# A minibinder against a bacterial cupin type-2 domain-containing protein

Target sequence: MRRAALIASVLFSMPLGARAADGGSAPFAIAHASSQPPVPGGTQRFAGQVRIDPLFQPKAPSRLSGGLVTFEPGARTAWHNHPLGQTLIVSSGRGWIQAWGDERQEIAAGDVVSIPAGVKHWHGATSTSGMTHIAPQEALDSKNVNWREQVTDEQYRKP

Starting binder sequence: SLPVDPRFPPALERLLADPDIPLELAAGVGLIALRVMRRPEYRRRFPELTRRAREALRRYRRARS

Backbone model:
Amino acid sequence: MRRAALIASVLFSMPLGARAADGGSAPFAIAHASSQPPVPGGTQRFAGQVRIDPLFQPKAPSRLSGGLVTFEPGARTAWHNHPLGQTLIVSSGRGWIQAWGDERQEIAAGDVVSIPAGVKHWHGATSTSGMTHIAPQEALDSKNVNWREQVTDEQYRKP
Amino acid sequence: SLPVDPRFPPALERLLADPDIPLELAAGVGLIALRVMRRPEYRRRFPELTRRAREALRRYRRARS
């Protein structure tokens, strides 16, 4: 759902520093994991069940952002590319990644995936295992992502 | 909470040890690593990760000042 994803992006831009007192230290901004609700990925950019846990948002002059994305078995992104590239760090489980025109490849916890700028691809969990990854440079709703068509069940399952 | 797979902290450490890592990526990985290291098991097993994460953040702050 595009509007849910856009709403989630707006919510992710809210200042986490407003909860600094929960961390017990000032002037620190601490975003405790338990203080932010997970956000569903929606059906516009994902197929299957996907959860986004925001980790940190950019606060000027900083441009750093990051989220934790969890895919249930069978869930995946739509086809997309990143004009500036993307790094994924797989934190748990097993997943698949595929560049357009190439064979599907398996990725797993501990893997670091470097996706070149402009490469049309998708990634997600395998059919039998969930997968979680971190993308520390971009929030999922960024003008630095070009979302394309959904990955069909046939495309997803083809080795 | 962040995943507990024992292969994840070493992946963060490899990234932070890479001398060619882009500065912004290193800082982002550093923030993630510090959050992971709140778990005592990981602090004991990966003592160097905290040091590297703090170094990456210091480098980022200096470059942005």

All structures and effects described here come from comparing computed models, and none was measured.

(1) S1F+P3E altered the binder's N-terminal loop, where Ser1 grazed target Ala33 and Leu68, and Pro3 rested on Leu68. Predicted affinity was essentially unchanged, and the starting design was retained. Neither new residue kept a steady contact with the target, which suggests that the proline's contact contributed little.

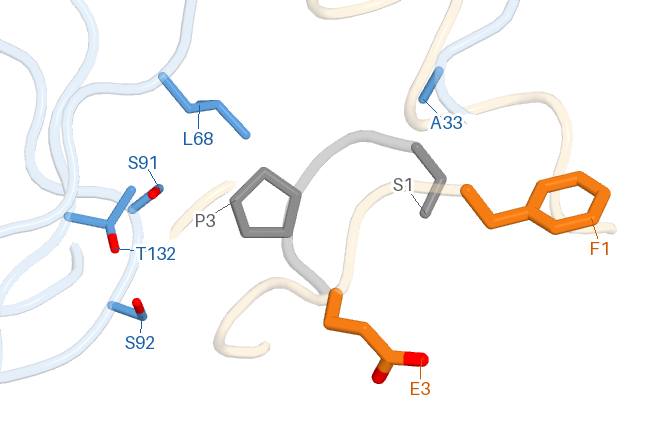
S1F+P3E near target Ala33, Leu68 and Ser91, with old side chains in gray, new ones in orange and target residues in blue. The close-ups each come from a single predicted structure, whose polar contacts are dashed; the text counts only contacts that most of the models share.

(2) A11V+G28F enlarged two small binder residues. Ala11 in helix 1 lay against target Gly110, and Gly28 in helix 2 brushed target Phe56, Leu64 and Pro136. The pair was predicted to weaken binding and was dropped. The mutant could not be placed reliably on the target, possibly because one or both sites lacked room for the added bulk.

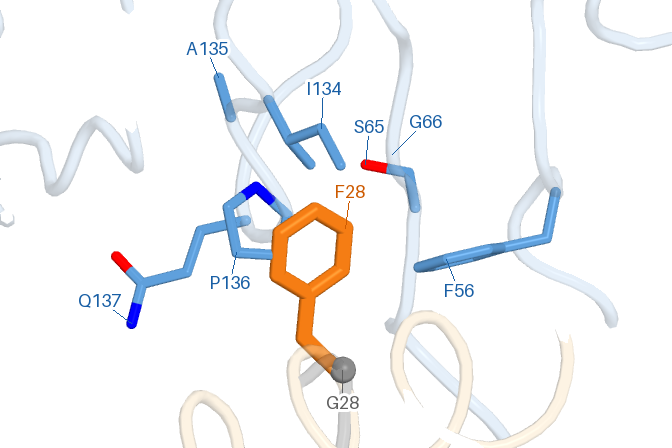
G28F overlaid on the earlier pose, near target Phe56, Ile134 and Pro136.

(3) L2N+L12W replaced two binder leucines: Leu2, which touched target Leu55 and Leu68, and Leu12 in helix 1, which touched target Ile89. Predicted affinity decreased sharply, and neither mutation was kept. No dependable complex emerged. Asparagine may have been too polar for its hydrophobic neighbors, or tryptophan too large for its site.

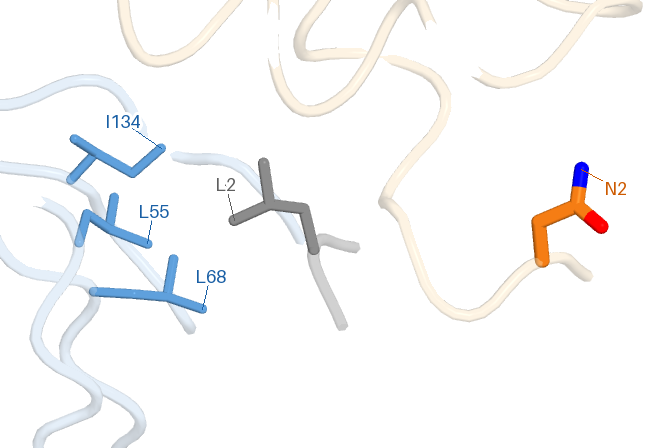
L2N superimposed on the earlier pose, beside target Leu55, Leu68 and Ile134.

(4) In L31V+R64Q, the binder gave up Leu31 of helix 2, which lay on target Phe56, and Arg64 of helix 4, which hydrogen-bonded to the backbone of target Pro61 near the like-charged target Arg63. The mutations were expected to reduce affinity and were discarded. The bound arrangement was uncertain, so the contacts offered no explanation.

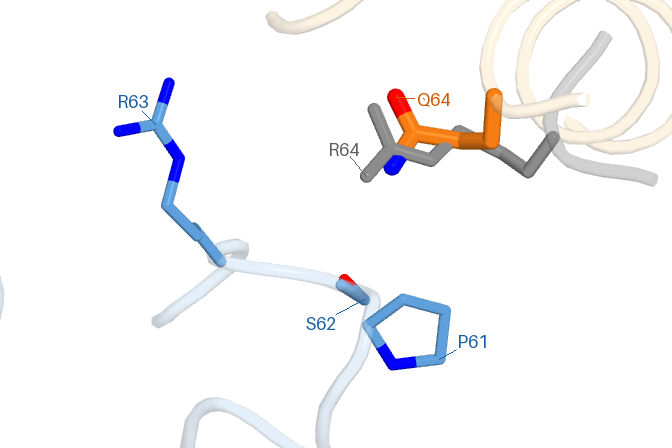
R64Q beside target Pro61, Ser62 and Arg63.

(5) E24S+L31E moved a negative charge along binder helix 2. Glu24 had formed a salt bridge with target Arg63 and touched target Leu64, while Leu31 lay on target Phe56. Predicted affinity increased, making this mutant the best design so far. Ser24 met target Glu138, and Glu31 still rested on Phe56. Binder Tyr60 gained a hydrogen bond to Glu138, and binder Arg64 traded its Pro61 bond for a salt bridge to the same glutamate. Binder Arg35 replaced Ile32 against Phe56, and binder Leu12 left target Ile89. Removing a carboxylate near Glu138 may have eased repulsion, although neither mutation was tested alone.

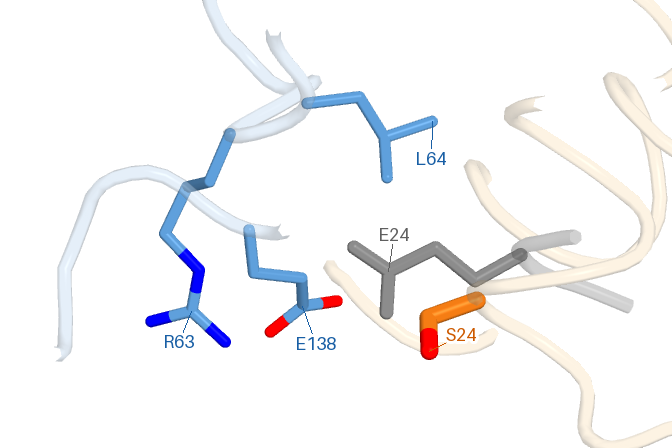
E24S with target Arg63, Leu64 and Glu138.

(6) F8L+R64Y changed binder Phe8 of helix 1, which covered target Ile89, Ser91 and Ile134, and binder Arg64, which lay against target Arg63 and paired with target Glu138. This combination was predicted to diminish binding and was set aside. No trustworthy pose was obtained, but losing the aromatic surface or the salt bridge could have contributed.

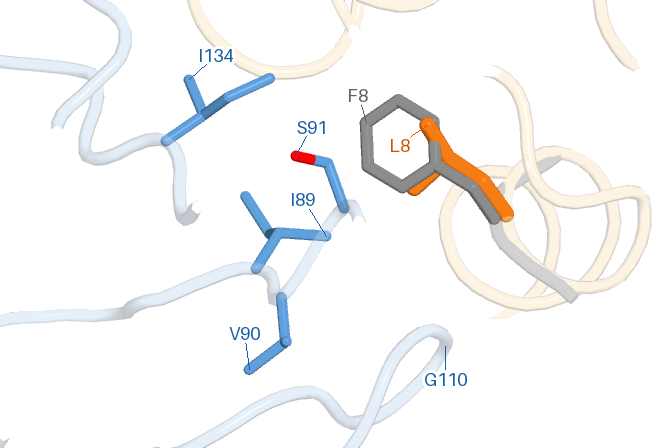
F8L overlaid on the earlier pose, near target Ile89, Ser91 and Ile134.

(7) R7L+A27V put branched hydrophobic side chains in place of binder Arg7, which touched target Ala109 from helix 1, and Ala27, which touched target Leu64 from helix 2. A large decrease in predicted affinity followed, and both were rejected. The binding mode was unresolved. Valine may have crowded a close contact, and it also favors helices less than alanine does.

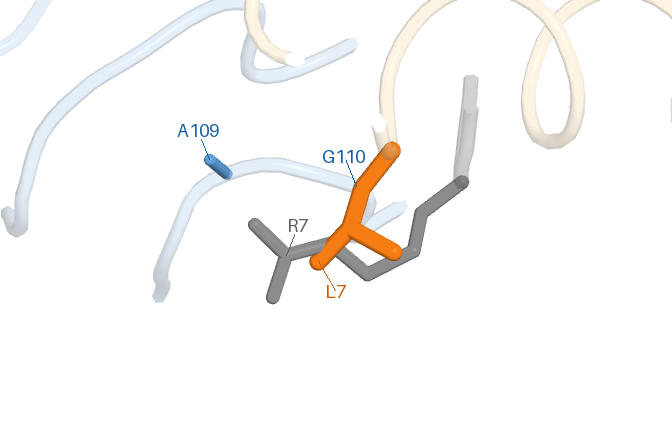
R7L next to target Ala109 and Gly110.

(8) A11Y+R14H altered two residues of binder helix 1 that met target Gly110, Ala11 by close contact and Arg14 by a hydrogen bond to its backbone. The pair was expected to reduce affinity greatly and was not retained. The mutant's placement was unreliable, though a tyrosine ring plausibly fitted poorly so near the target's backbone.

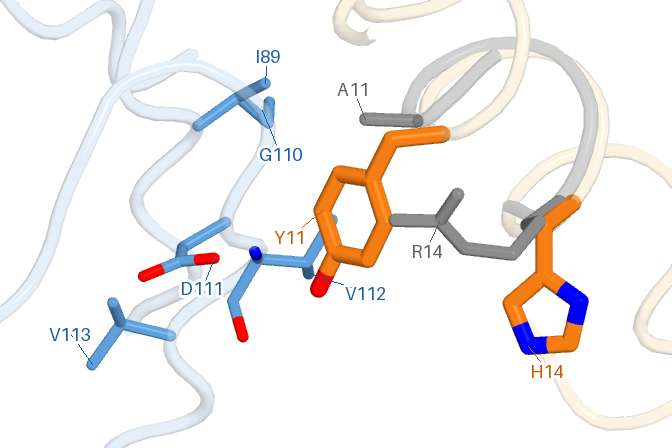
A11Y+R14H superimposed on the earlier pose, near target Gly110, Asp111 and Val112.

(9) P3R+F8V replaced binder Pro3, by then resting on target Ser91, and Phe8, which covered target Ile89, Ser91 and Ile134. The mutations were predicted to boost binding substantially, and both were carried forward. Arg3 had no steady partner, while Val8 touched Ser91. Binder Leu12 regained Ile89, and binder Ala11 and Arg14 lost their contacts with target Gly110. The compact valine may have let helix 1 settle differently on the target's strands, as leucine perhaps could not, but its share was not separated from that of Arg3.

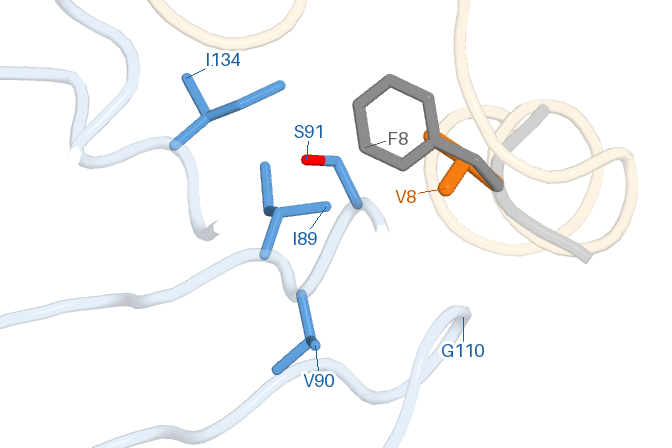
F8V among target Ile89, Ser91 and Ile134.

(10) M37F+R64L changed binder Met37, a loop residue without a steady target contact, and Arg64, which pressed against the like-charged target Arg63. The pair was predicted to strengthen binding and gave the best design so far. Phe37 likewise had no steady partner, whereas binder Leu64 settled on target Pro61 and Ser62. Binder Val8 gained target Ile89 and Gly110, binder Asp5 exchanged target Ala109 and a backbone hydrogen bond with Ser91 for Gly110, and binder Leu2 left target Leu55. Replacing charge repulsion with nonpolar contact probably helped, though Phe37 may have acted indirectly.

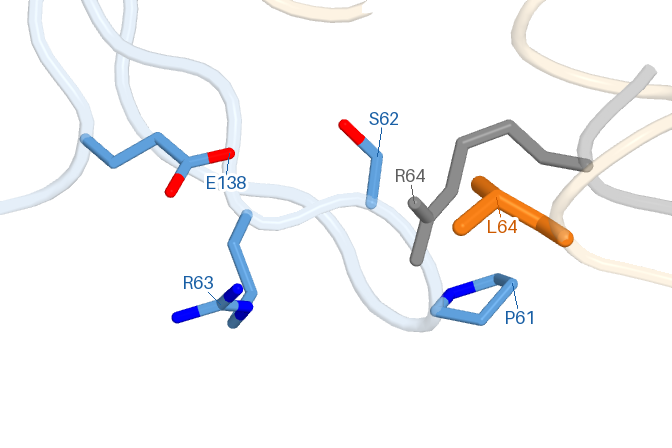
R64L with target Pro61, Ser62, Arg63 and Glu138.

(11) L15H+Y60N substituted binder Leu15, which touched target Thr87 from helix 1, and Tyr60, which lay on target Ser62 and Leu64 from helix 4 and hydrogen-bonded to the backbone of target Arg63. Predicted affinity decreased steeply, and the mutant was abandoned. Its pose was indeterminate. Asparagine probably lacked tyrosine's reach, and histidine may have been a poor substitute for an aliphatic side chain.

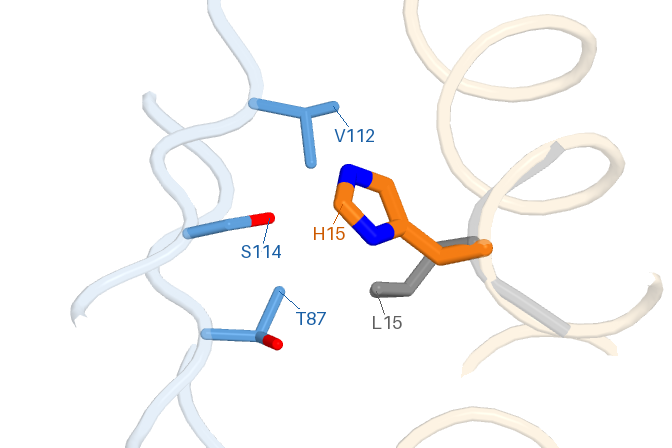
L15H overlaid on the earlier pose, near target Thr87, Val112 and Ser114.

(12) R7G+L12V shortened binder Arg7, then hydrogen-bonded to the backbone of target Ala109, and Leu12, which rested on target Ile89 and Val112. These mutations were predicted to weaken binding markedly and were not kept. Gly7 made no steady contact, Val12 only grazed the leucine's partners, and binder Ala27 lost target Leu64. Both replacements were apparently too short, and glycine may also have loosened the helix.

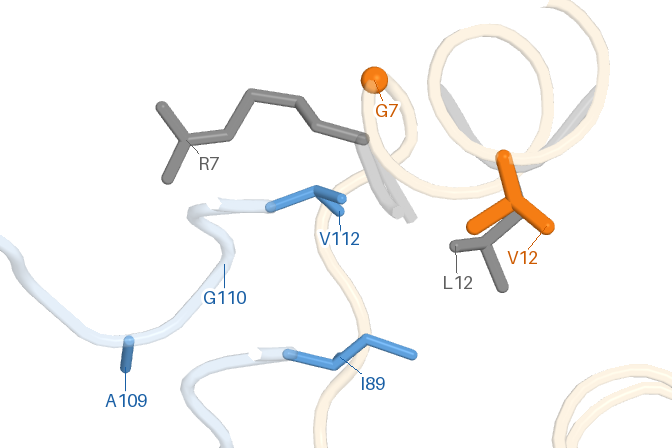
R7G+L12V with target Ile89, Ala109, Gly110 and Val112.

(13) V8F+A27T restored phenylalanine in place of binder Val8, which touched target Ile89, Gly110 and Val112, and replaced binder Ala27, which touched target Leu64. The result was a large decrease in predicted affinity, so Val8 and Ala27 stayed. No reliable complex was found. The outcome was consistent with mutants 7 and 9: a ring at position 8, a β-branched residue at 27, or both may have hindered close approach.

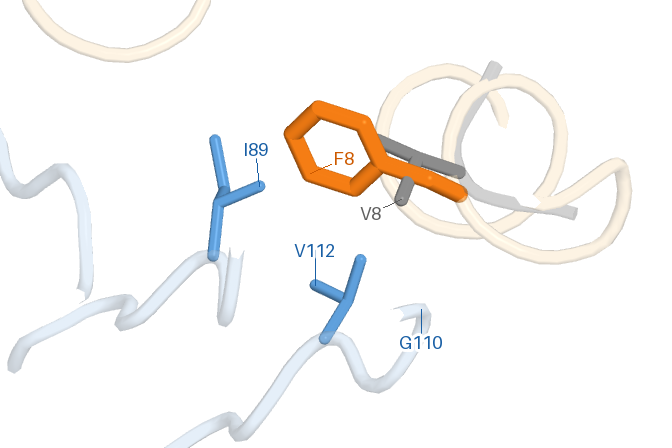
V8F superimposed on the earlier pose, beside target Ile89, Gly110 and Val112.

(14) I32V+L64R trimmed binder Ile32, which sat among target Phe56, Ile134, Ala135 and Pro136, and returned arginine to the site where binder Leu64 met target Pro61 and Ser62. The pair was expected to reduce affinity considerably and was discarded. Val32 no longer reached Ala135, and binder Pro22 lost target Leu84. Arg64 formed a salt bridge with target Glu138 but again approached target Arg63. The bridge apparently could not offset the repulsion and looser fit.

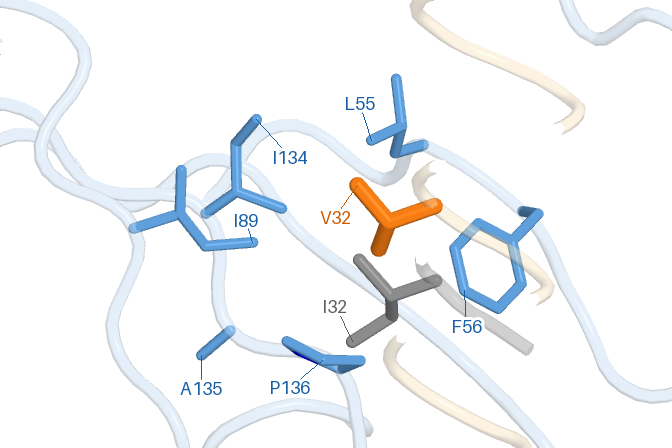
I32V among target Phe56, Ile134, Ala135 and Pro136.

(15) P22A+L64M replaced binder Pro22, a loop residue lying on target Leu84, and binder Leu64, which lay on target Pro61 and Ser62. Predicted affinity decreased greatly, and neither mutation was adopted. The mutant's position on the target was uncertain. Both replacements add flexibility, in the backbone for alanine and the side chain for methionine, which may have made the contacts costlier to form.

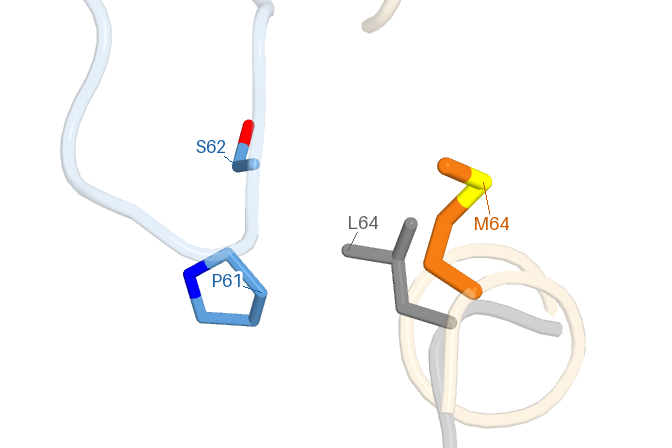
L64M overlaid on the earlier pose, beside target Pro61 and Ser62.

(16) V4R+L15F enlarged binder Val4, which skimmed target Ser91 and Ile134 from the N-terminal loop, and Leu15, which touched target Thr87. The mutations were predicted to diminish binding severely and were dropped. No credible pose resulted. As in mutant 11, a ring may have fitted poorly at position 15, although the new charge near Ile134 could also have been responsible.

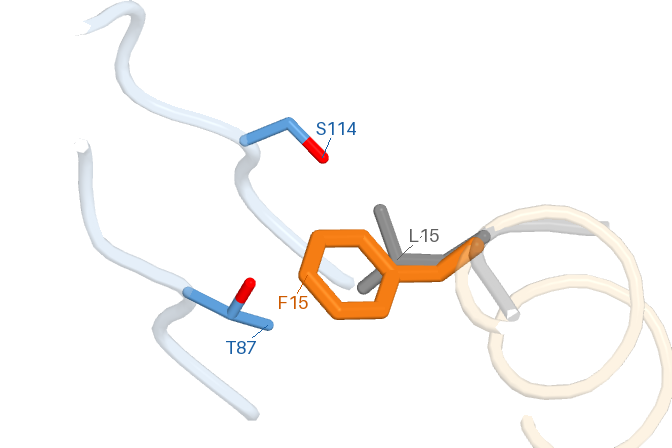
L15F superimposed on the earlier pose, near target Thr87 and Ser114.

The best design overall was mutant 10, which carried P3R+F8V+E24S+L31E+M37F+R64L. Its predicted affinity was far higher than that of the starting design, and its interface was modelled with confidence.

Final binder sequence: SLRVDPRVPPALERLLADPDIPLSLAAGVGEIALRVFRRPEYRRRFPELTRRAREALRRYRRALS

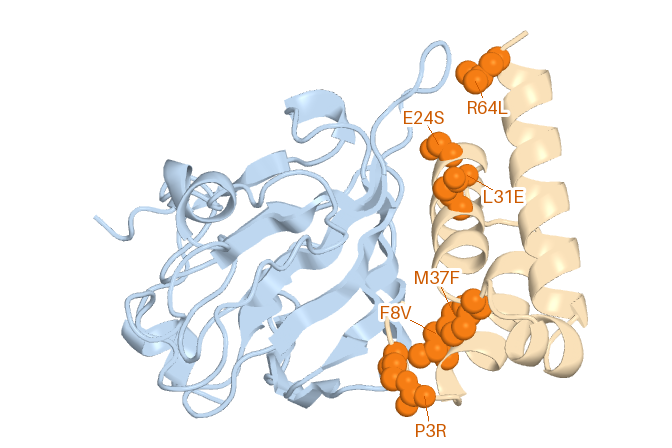
The final complex, with the target in pale blue, the binder in pale orange and side chains that differ from the start as orange spheres.

Against this target, the predictions favor closely fitted aliphatic side chains over the strands. Binder Val8, Ala11, Leu12 and Leu15 covered the target's Thr87, Ile89 and Val112, while binder Ile32 filled the patch formed by target Phe56 and Ile134 to Pro136. Binder Glu31 and Arg35 also lay on Phe56, so long charged side chains appear acceptable there. Further nonpolar contacts came from binder Leu2 on target Leu68 and Ile134, and from binder Pro22, Leu25 and Val29 along target Leu84 to Thr87.

At the target's loop from Pro61 to Leu64, the predictions favor a binder with a small alanine at 27, a leucine at 64 and a tyrosine at 60 that reaches the backbone. Binder Arg7 supplied another hydrogen bond, to the backbone of target Ala109. The models argue against rings at binder positions 8, 11, 12, 15 and 28, β-branching at 27, and shorter side chains at 7, 12, 32 and 60. They also disfavor glutamate at 24 and arginine at 64, even though each could form a salt bridge. Because every mutant carried two mutations, these preferences at single positions remain inferences.